User: How does the starting design sit on its target, bacterial ribosome-binding factor A?

Target: MGRKWIARVREEIKRRLSEILEFGTRDPRLELVTVMDVRISSDLNYATIYVSVTGREASEEEAIKVLNEHRGFFRSELAKRLTLRHTPELRFELDLVEKRARRIEEVLREEGSRNL

Starting minibinder: MKRVEVERELEVEGERYLFVLVIDQGPRGRLRIHIRIRDLSGEGHSMYTLKFVLKAKKFDSLDELERYARRLVSRAEEAVIEFIRFQLRRRRER

This is the structural model for those sequences.
């Protein structure tokens, strides 16, 4: 399989999971979860989904726990939206290297505080 | 109940992006803010939806909320550009 095909699959998975989180779930513990990156195993059986959780009230640990407890739901919803013959098993991990989303949050909170 | 959407085109390292900020105003001045970043280039770069909740005053009209949203877009622009720049570097390393 070529590098372009794998990159397309990663981006498609990222797009569809983002849609599922935004429109397909009602769990408030997942409200502030953003899909940041997707990695697929060499045998294509597993995908690691790296997420960021924003907001001072959100628990990163709780969000990751909830995501992984419901990975079957996300895999089933993803399978409906992908054209792949086999949808990989999902594992959710916190994206520890992405700090730029936190910077955006800081700026928004600074402006919000001026309007209290 | 009240919802506004404001957008701005950005150019980062020669690629075009659409920065869209959506605010949904909830009760007691609670604002749900989505920042959507879409790649306008033909290479299929990522889309991101970043989600935030913050507390601000309760806005009485859509015009007031929209002016606030435009202020947020202006205030966040540099940080959004840096987010995009960082994600471009990560993608090149994949």
């Amino acid at each position: 399989m070529g590098r372009k095909w794998i990159a397309r699959v990663r981006e498609e998975i990222k797009r569809r999971l983002s849609e599922i989180l935004e429109f397909g779930t009602r769990d408030p513990r997942l409200e502030l979860v953003t899909v940041m990156d997707v990695r697929i195993s060499s045998d294509l059986n597993y995908a690691t989904i790296y997420v960021s959780v924003t907001g001072r009230e959100a628990s990163e640990e709780e969000a990751i726990k909830v995501l992984n407890e419901h990975r079957g739901f996300f895999r089933s919803e993803l399978a409906k939206r992908l054209t792949l013959r086999h949808t990989p098993e999902l594992r959710f991990e916190l994206d520890l290297v992405e700090k730029r989303a936190r910077r955006i949050e800081e700026v928004l909170r600074e402006e919000g505080s001026r309007n209290l | 109940m009240k919802r506004v959407e404001v957008e701005r085109e950005l150019e980062v390292e020669g690629e075009r992006y659409l920065f869209v900020l959506v605010i949904d105003q909830g009760p007691r001045g609670r604002l749900r803010i989505h920042i959507r970043i879409r790649d306008l280039s033909g290479e299929g770069h990522s889309m991101y939806t970043l989600k935030f909740v913050l507390k601000a005053k309760k806005f009485d009209s859509l015009d007031e909320l929209e002016r606030y949203a435009r202020r947020l877009v202006s205030r966040a622009e540099e940080a959004v550009i840096e987010f995009i720049r960082f994600q471009l570097r990560r993608r090149r390393e994949r």

Expert: The binder's fourth strand runs along the target's strand around Thr34, with backbone hydrogen bonds from binder Thr49 and Lys51. Binder Phe52 and the binder's helix lie against the target helix carrying Ile104 and Leu108. Around them, binder arginines pair with target acids such as Glu22, Glu31, Asp37 and Glu111. All structures here are computed, as is every verdict on whether a swap helps, harms or preserves binding; nothing is measured.

User: What does the first step, A79L, do?

Expert: Predicted binding is improved. In the binder's helix, Ala79 touches target Arg103 and Ile104; leucine keeps both and reaches Val107, probably filling out a hydrophobic patch. Binder Glu82 also gains a salt bridge to target Arg103, although binder Val80 and Phe83 ease away from Ile104. This becomes the working design.

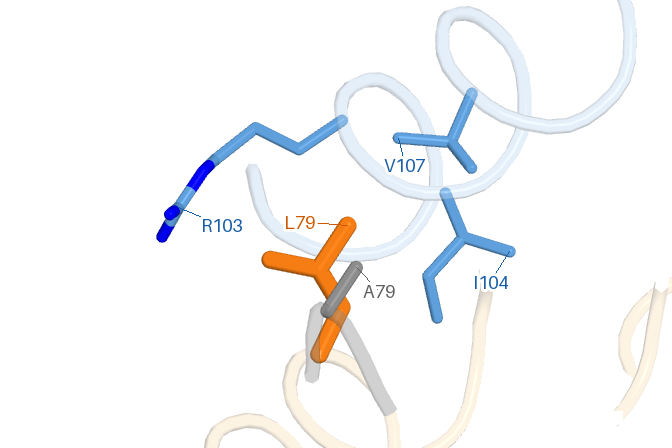
A79L, with the old side chain gray, the new one orange, and target Arg103, Ile104 and Val107 blue. The close-ups each come from a single predicted structure, whose polar contacts are dashed; a bond that most other predictions lack is treated as absent in the text.

User: And F52E?

Expert: It is strongly disfavored by the calculation. Phe52, on the fourth strand, rests against target Thr54, Ile104, Glu105 and Leu108. Glutamate would put a charge among greasy side chains and beside another acid, which may explain why no reliable complex emerges. Phenylalanine stays.

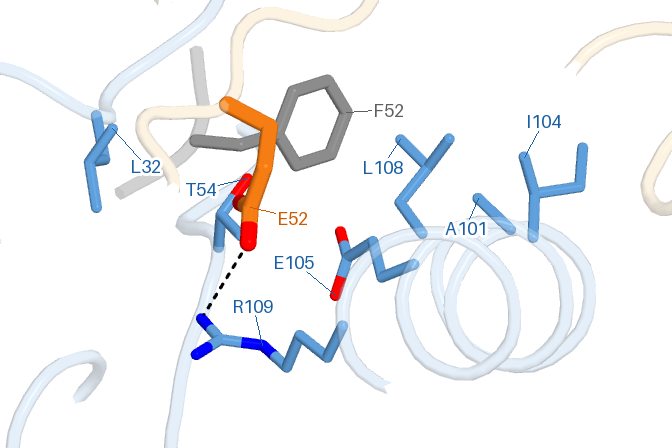
F52E among target Thr54, Ile104, Glu105 and Leu108.

User: What about K51L, next door?

Expert: It comes out far behind in the prediction, with no trustworthy pose. Binder Lys51 leans on target Leu32 and hydrogen-bonds to Thr54 and the backbone of Val33. Leucine could still pack, but lacks an amino group, so the polar tip seems to matter. The swap is dropped.

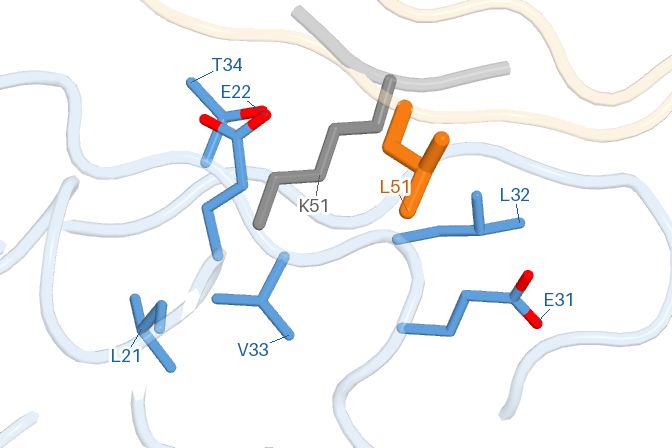
K51L on the earlier pose, near target Leu32, Val33 and Thr34.

User: How does R30G + Y48I + L72R fare?

Expert: It is far inferior by the score, and the binder finds no dependable position. The swaps remove a third-strand salt bridge to target Glu31, replace a fourth-strand ring lying on target Lys14 and Met36, and put charge where the helix meets target Leu108. Any could be responsible, and none is kept.

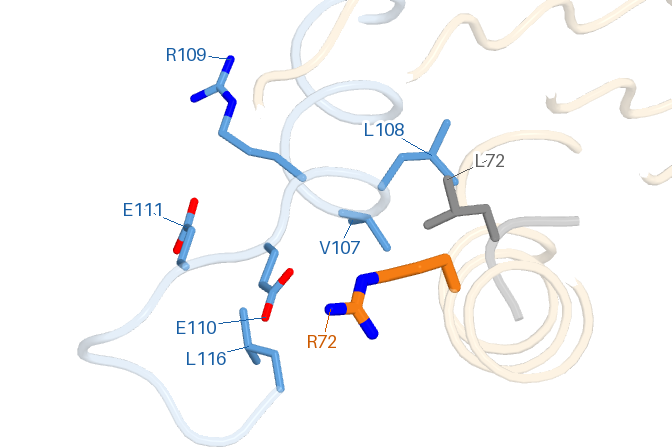
L72R near target Val107, Leu108 and Glu111.

User: Next, H34F + F52L + F83V?

Expert: This is expected to reduce affinity sharply, and no convincing pose remains. Binder His34, on the third strand, hydrogen-bonds to target Glu22, which phenylalanine cannot do. The other swaps shrink the binder's rings at target Ile104 and Met36. Lost packing is plausible, but the effects cannot be separated. The set is discarded.

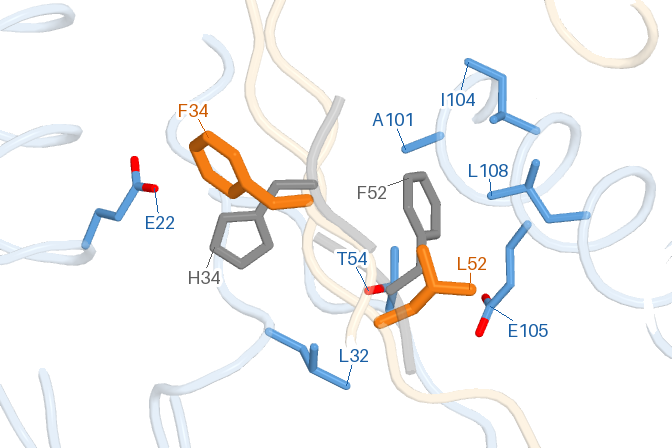
F52L and H34F on the earlier pose, with target Glu22, Ile104 and Leu108.

User: What happens with Q87W?

Expert: Predicted binding is greatly reduced. In the helix, Gln87 hydrogen-bonds to target Glu98, whereas tryptophan lies against Val97. The binder shifts, gaining packing elsewhere but losing its Arg30 and His34 links to target Glu31 and Glu22. The bulky ring may force that move, so glutamine remains.

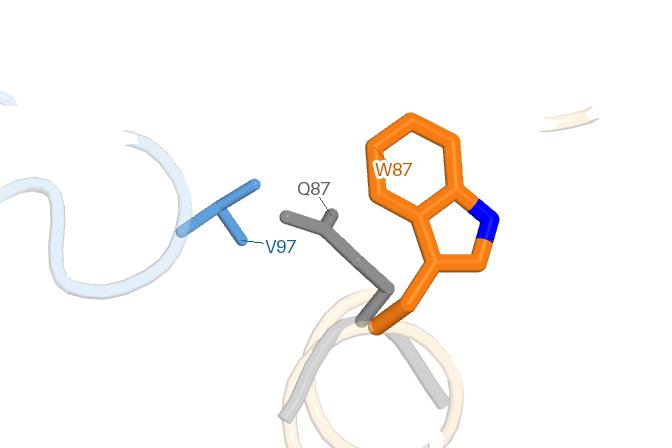
Q87W by target Val97, with the old binder laid onto the new pose.

User: And F59E + E82I + R94Q?

Expert: The calculation heavily disfavors the combination and cannot place it with confidence. Binder Glu82, in the helix, gives up its bridge to target Arg103. Of the binder's loop residues, Phe59 has no lasting target contact, and Arg94 sits near the like-charged target Arg39. The cause is unresolved, and the working design stands.

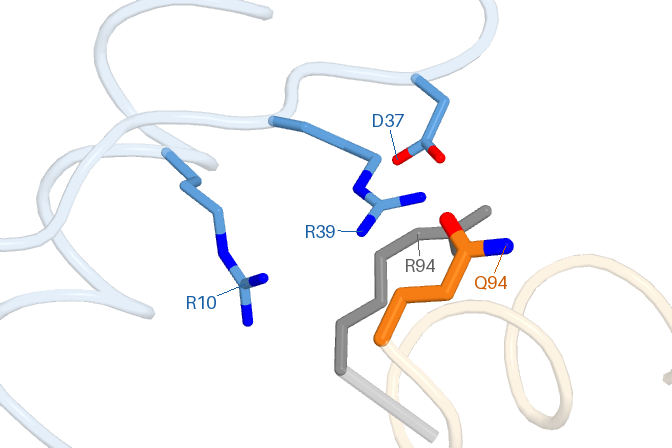
R94Q near target Arg10, Asp37 and Arg39.

User: What does Y48A + L72F + F86H give?

Expert: A design far behind in the prediction, without a reliable pose. Alanine strips away the binder ring at target Lys14 and Met36, phenylalanine adds bulk at target Leu108, and histidine makes the helix more polar against target Val97, Glu98 and Arg100. With these packing sites all disturbed together, none can be singled out. Nothing carries forward.

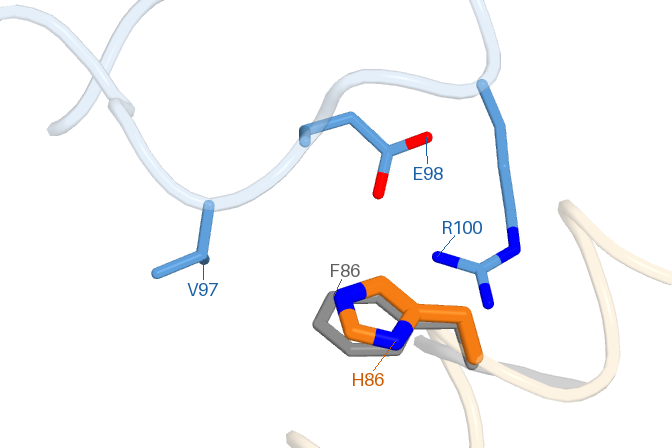
F86H beside target Val97, Glu98 and Arg100.

User: How about I35Y + L54Y + R94W?

Expert: It is much inferior by the score, and its placement is uncertain. On the binder's strands, Ile35 grazes target Ile104 and Leu108, while Leu54 rests on Leu108 and Arg109. Tyrosines might crowd that area, though the tryptophan near target Arg39 could also contribute. These swaps are left behind.

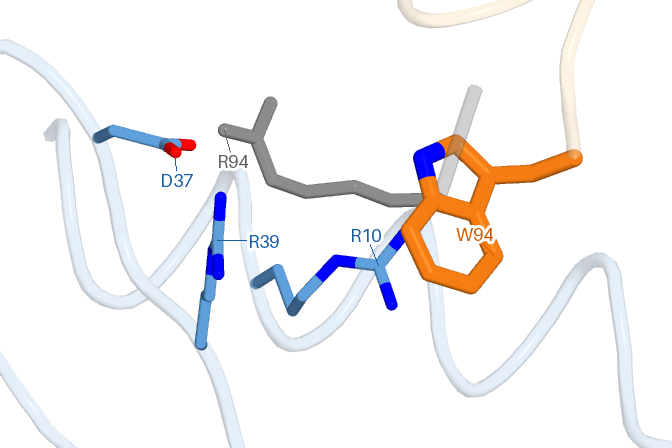
R94W on the earlier pose, with target Arg10, Asp37 and Arg39.

User: And R75Q + L79A + V80T, all in the helix?

Expert: Predicted binding is severely reduced, with no credible complex. Glutamine lacks the charge binder Arg75 offers target Glu110 and Glu111, alanine undoes the reach to Val107, and threonine adds polarity near Ile104. The starting design holds a pose with Ala79, so that reversal alone seems an unlikely explanation. The working design is unchanged.

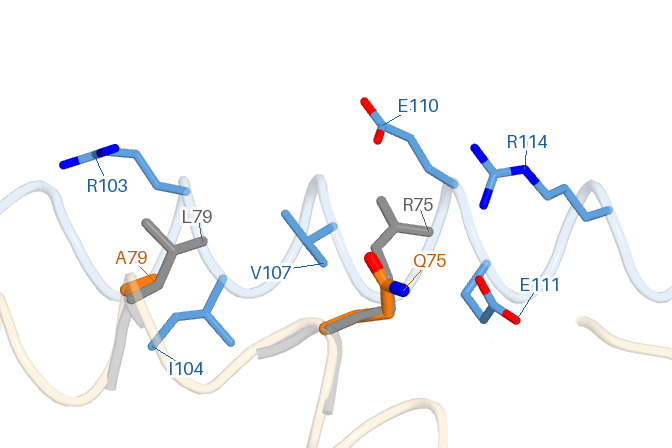
R75Q and L79A on the earlier pose, facing target Ile104, Val107, Glu110 and Glu111.

User: What about F86Y?

Expert: It is disfavored by the calculation. The helix ring still lies on target Glu98 and Arg100 but loses Val97. The added hydroxyl may turn it away from that nonpolar neighbor, so Phe86 is retained.

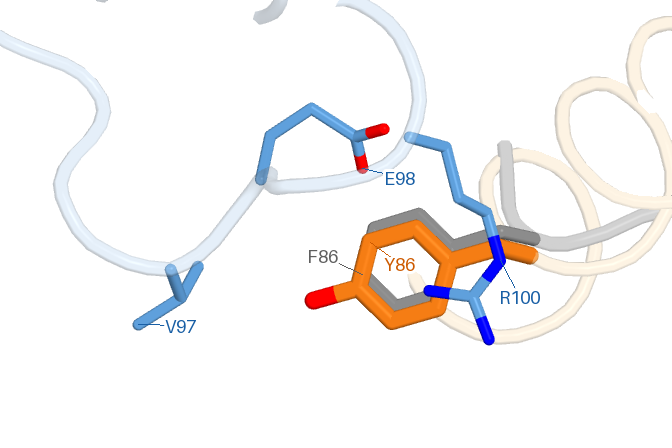
F86Y with target Val97, Glu98 and Arg100.

User: What does R94Q do alone?

Expert: It is expected to enhance affinity. Arginine at the binder's tip sits near target Arg39; neutral glutamine hydrogen-bonds to target Arg10 and Asp37 and nestles against Arg10. Relief of repulsion probably helps, even though binder Arg91 loses its bridge to target Glu11. The swap joins the working design, and suggests that F59E, E82I or both caused the earlier setback.

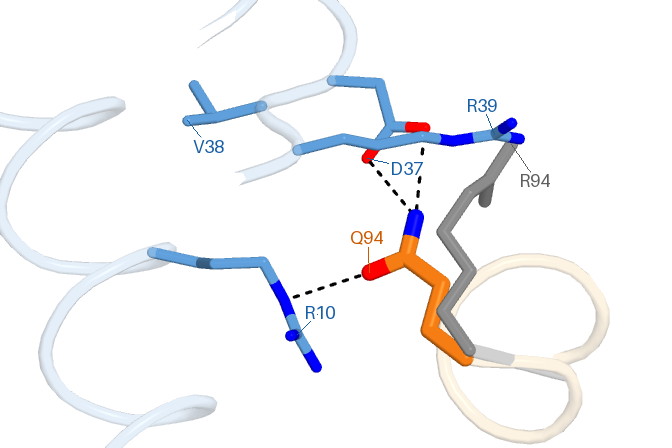
R94Q among target Arg10, Asp37 and Arg39.

User: And R90K?

Expert: It comes out well behind in the prediction, by a large margin. Lysine keeps this helix position's bridges to target Asp37 and Asp95, but trades packing on Asp37 for Tyr50. The pose moves, breaking binder bridges to target Glu22 and Glu31. Arginine's reach and broad, flat tip may matter beyond charge, and it stays.

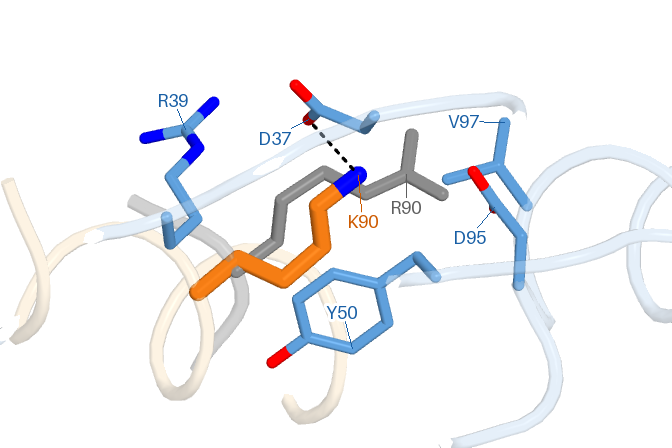
R90K near target Asp37, Tyr50 and Asp95, with the old binder laid onto the new pose.

User: How does Y68L compare?

Expert: Predicted binding is essentially unchanged. Helix residue Tyr68 lies on target Glu111 and Gly112 and hydrogen-bonds to the latter's backbone; leucine merely brushes Asn115. Binder Arg71 and Arg75 settle against Glu111, perhaps compensating. The working design keeps tyrosine.

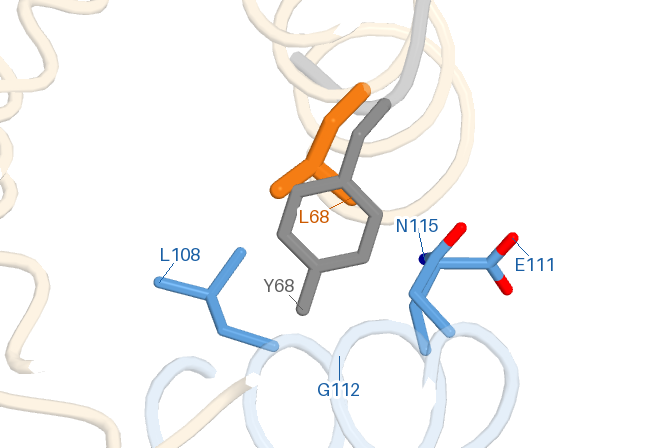
Y68L near target Glu111, Gly112 and Asn115.

User: And within R32H + Y68L + F83W?

Expert: That set is far inferior by the score and is not adopted. Third-strand His32 loses arginine's bridge to target Glu31, and Leu68 makes no steady contact. In the helix, Trp83 keeps target Met36 and Arg100 but not Glu98. Binder Thr49 also loses its backbone bond to target Thr34. Since Y68L alone is neutral, suspicion falls on the other swaps.

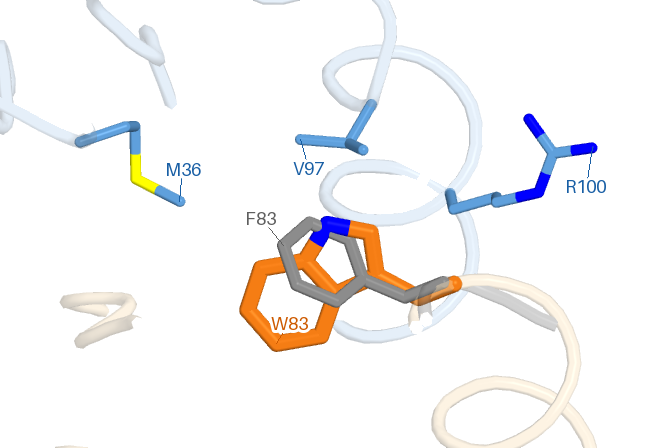
F83W by target Met36, Val97 and Arg100, with the old binder laid onto the new pose.

User: What does A76S do?

Expert: It is expected to reduce affinity greatly, leaving no dependable pose. Helix residue Ala76 only skims target Ile104, Val107 and Leu108, so lost contacts hardly explain this. A hydroxyl may be costly in such nonpolar surroundings, or serine may weaken the helix. Alanine stays.

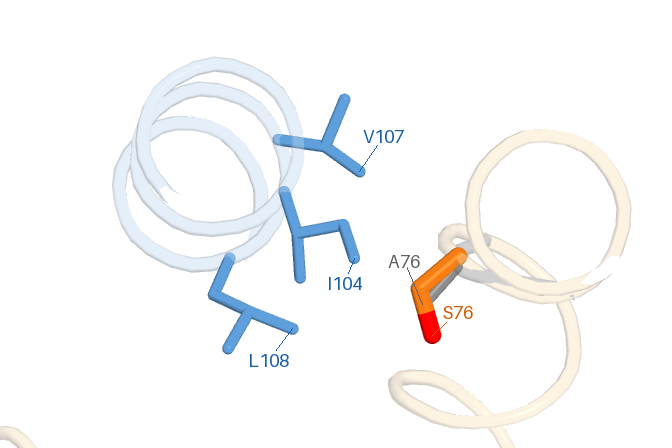
A76S on the earlier pose, facing target Ile104, Val107 and Leu108.

User: What about G44I + T49Y + K55P?

Expert: The prediction puts it about level. Binder loop residue Ile44 gains packing on target Ala7, Arg8 and Glu11. On the fourth strand, Tyr49 meets target Ser18 in place of the backbone bond to Thr34, and position 55 remains marginal. Binder Tyr48 loses target Met36, and Arg36 its bridge to target Glu22. Gains and losses apparently cancel, and the set is not kept.

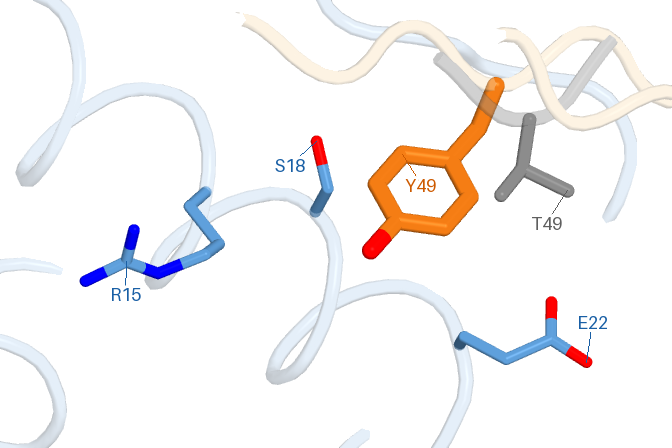
T49Y near target Arg15, Ser18 and Glu22.

User: And R30K + K51L + Q87R?

Expert: It is strongly disfavored by the calculation, with no secure placement. The new lysine and arginine could in principle pair with target Glu31 and Glu98, as their predecessors do. K51L, already very costly alone, may be explanation enough, so little is learned about them. The working design holds.

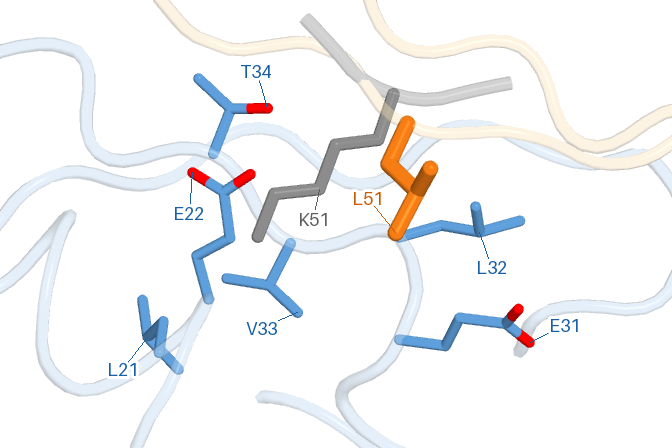
K51L on the earlier pose, beside target Glu31, Leu32 and Val33.

User: How does H34K + S46T + V53L turn out?

Expert: It comes out ahead in the prediction and becomes the working design. On the binder's strands, Lys34 turns a hydrogen bond with target Glu22 into a salt bridge, and Leu53 packs against target Leu32 where valine has a backbone bond to Arg109. In the loop, Thr46 gives up serine's bond to target Glu11, while binder Arg91 regains its bridge there. Better charge pairing and packing are plausible causes, but no swap can be credited individually.

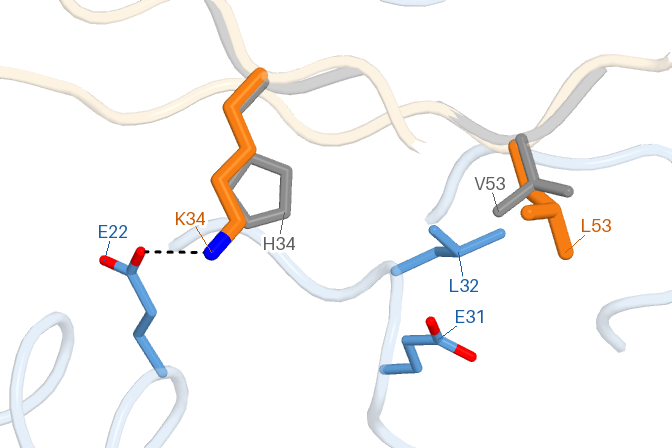
V53L and H34K with target Glu22, Glu31 and Leu32.

User: Which design is best overall?

Expert: The one carrying H34K + S46T + V53L + A79L + R94Q. It is far superior to the start by the score, and its interface is confidently predicted.

Final sequence: MKRVEVERELEVEGERYLFVLVIDQGPRGRLRIKIRIRDLSGEGHTMYTLKFLLKAKKFDSLDELERYARRLVSRAEELVIEFIRFQLRRRREQ

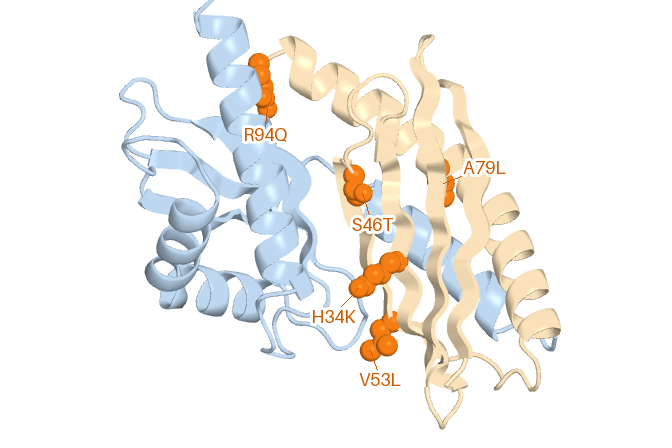
The final complex, with the target pale blue, the binder pale orange, and side chains that differ from the start as orange spheres.

User: So what does this target want from a binder?

Expert: The predictions favor a strand laid along target Leu32 to Thr34, with lysine at binder position 51, and nonpolar cover for target Ile104, Val107 and Leu108. Binder Phe52, Leu79 and the small Ala76 supply that cover. Leu54 and Leu72 adjoin it, and Tyr48 and Phe83 lie on target Met36, though these are only changed in combinations.

Around this core, the favored design answers target acids with positive side chains: Lys34 and Arg36 at Glu22, Arg32 at Glu31, Arg75 at Glu110 and Glu111, and specifically arginine at position 90 for Asp37 and Asp95. Near target Arg10 and Arg39, neutral glutamine is preferred at binder position 94. Position 68 tolerates tyrosine or leucine.

On the binder, the predictions argue against charge at 52, a hydroxyl at 76 or on the ring at 86, leucine at 51, and tryptophan in place of the hydrogen-bonding Gln87.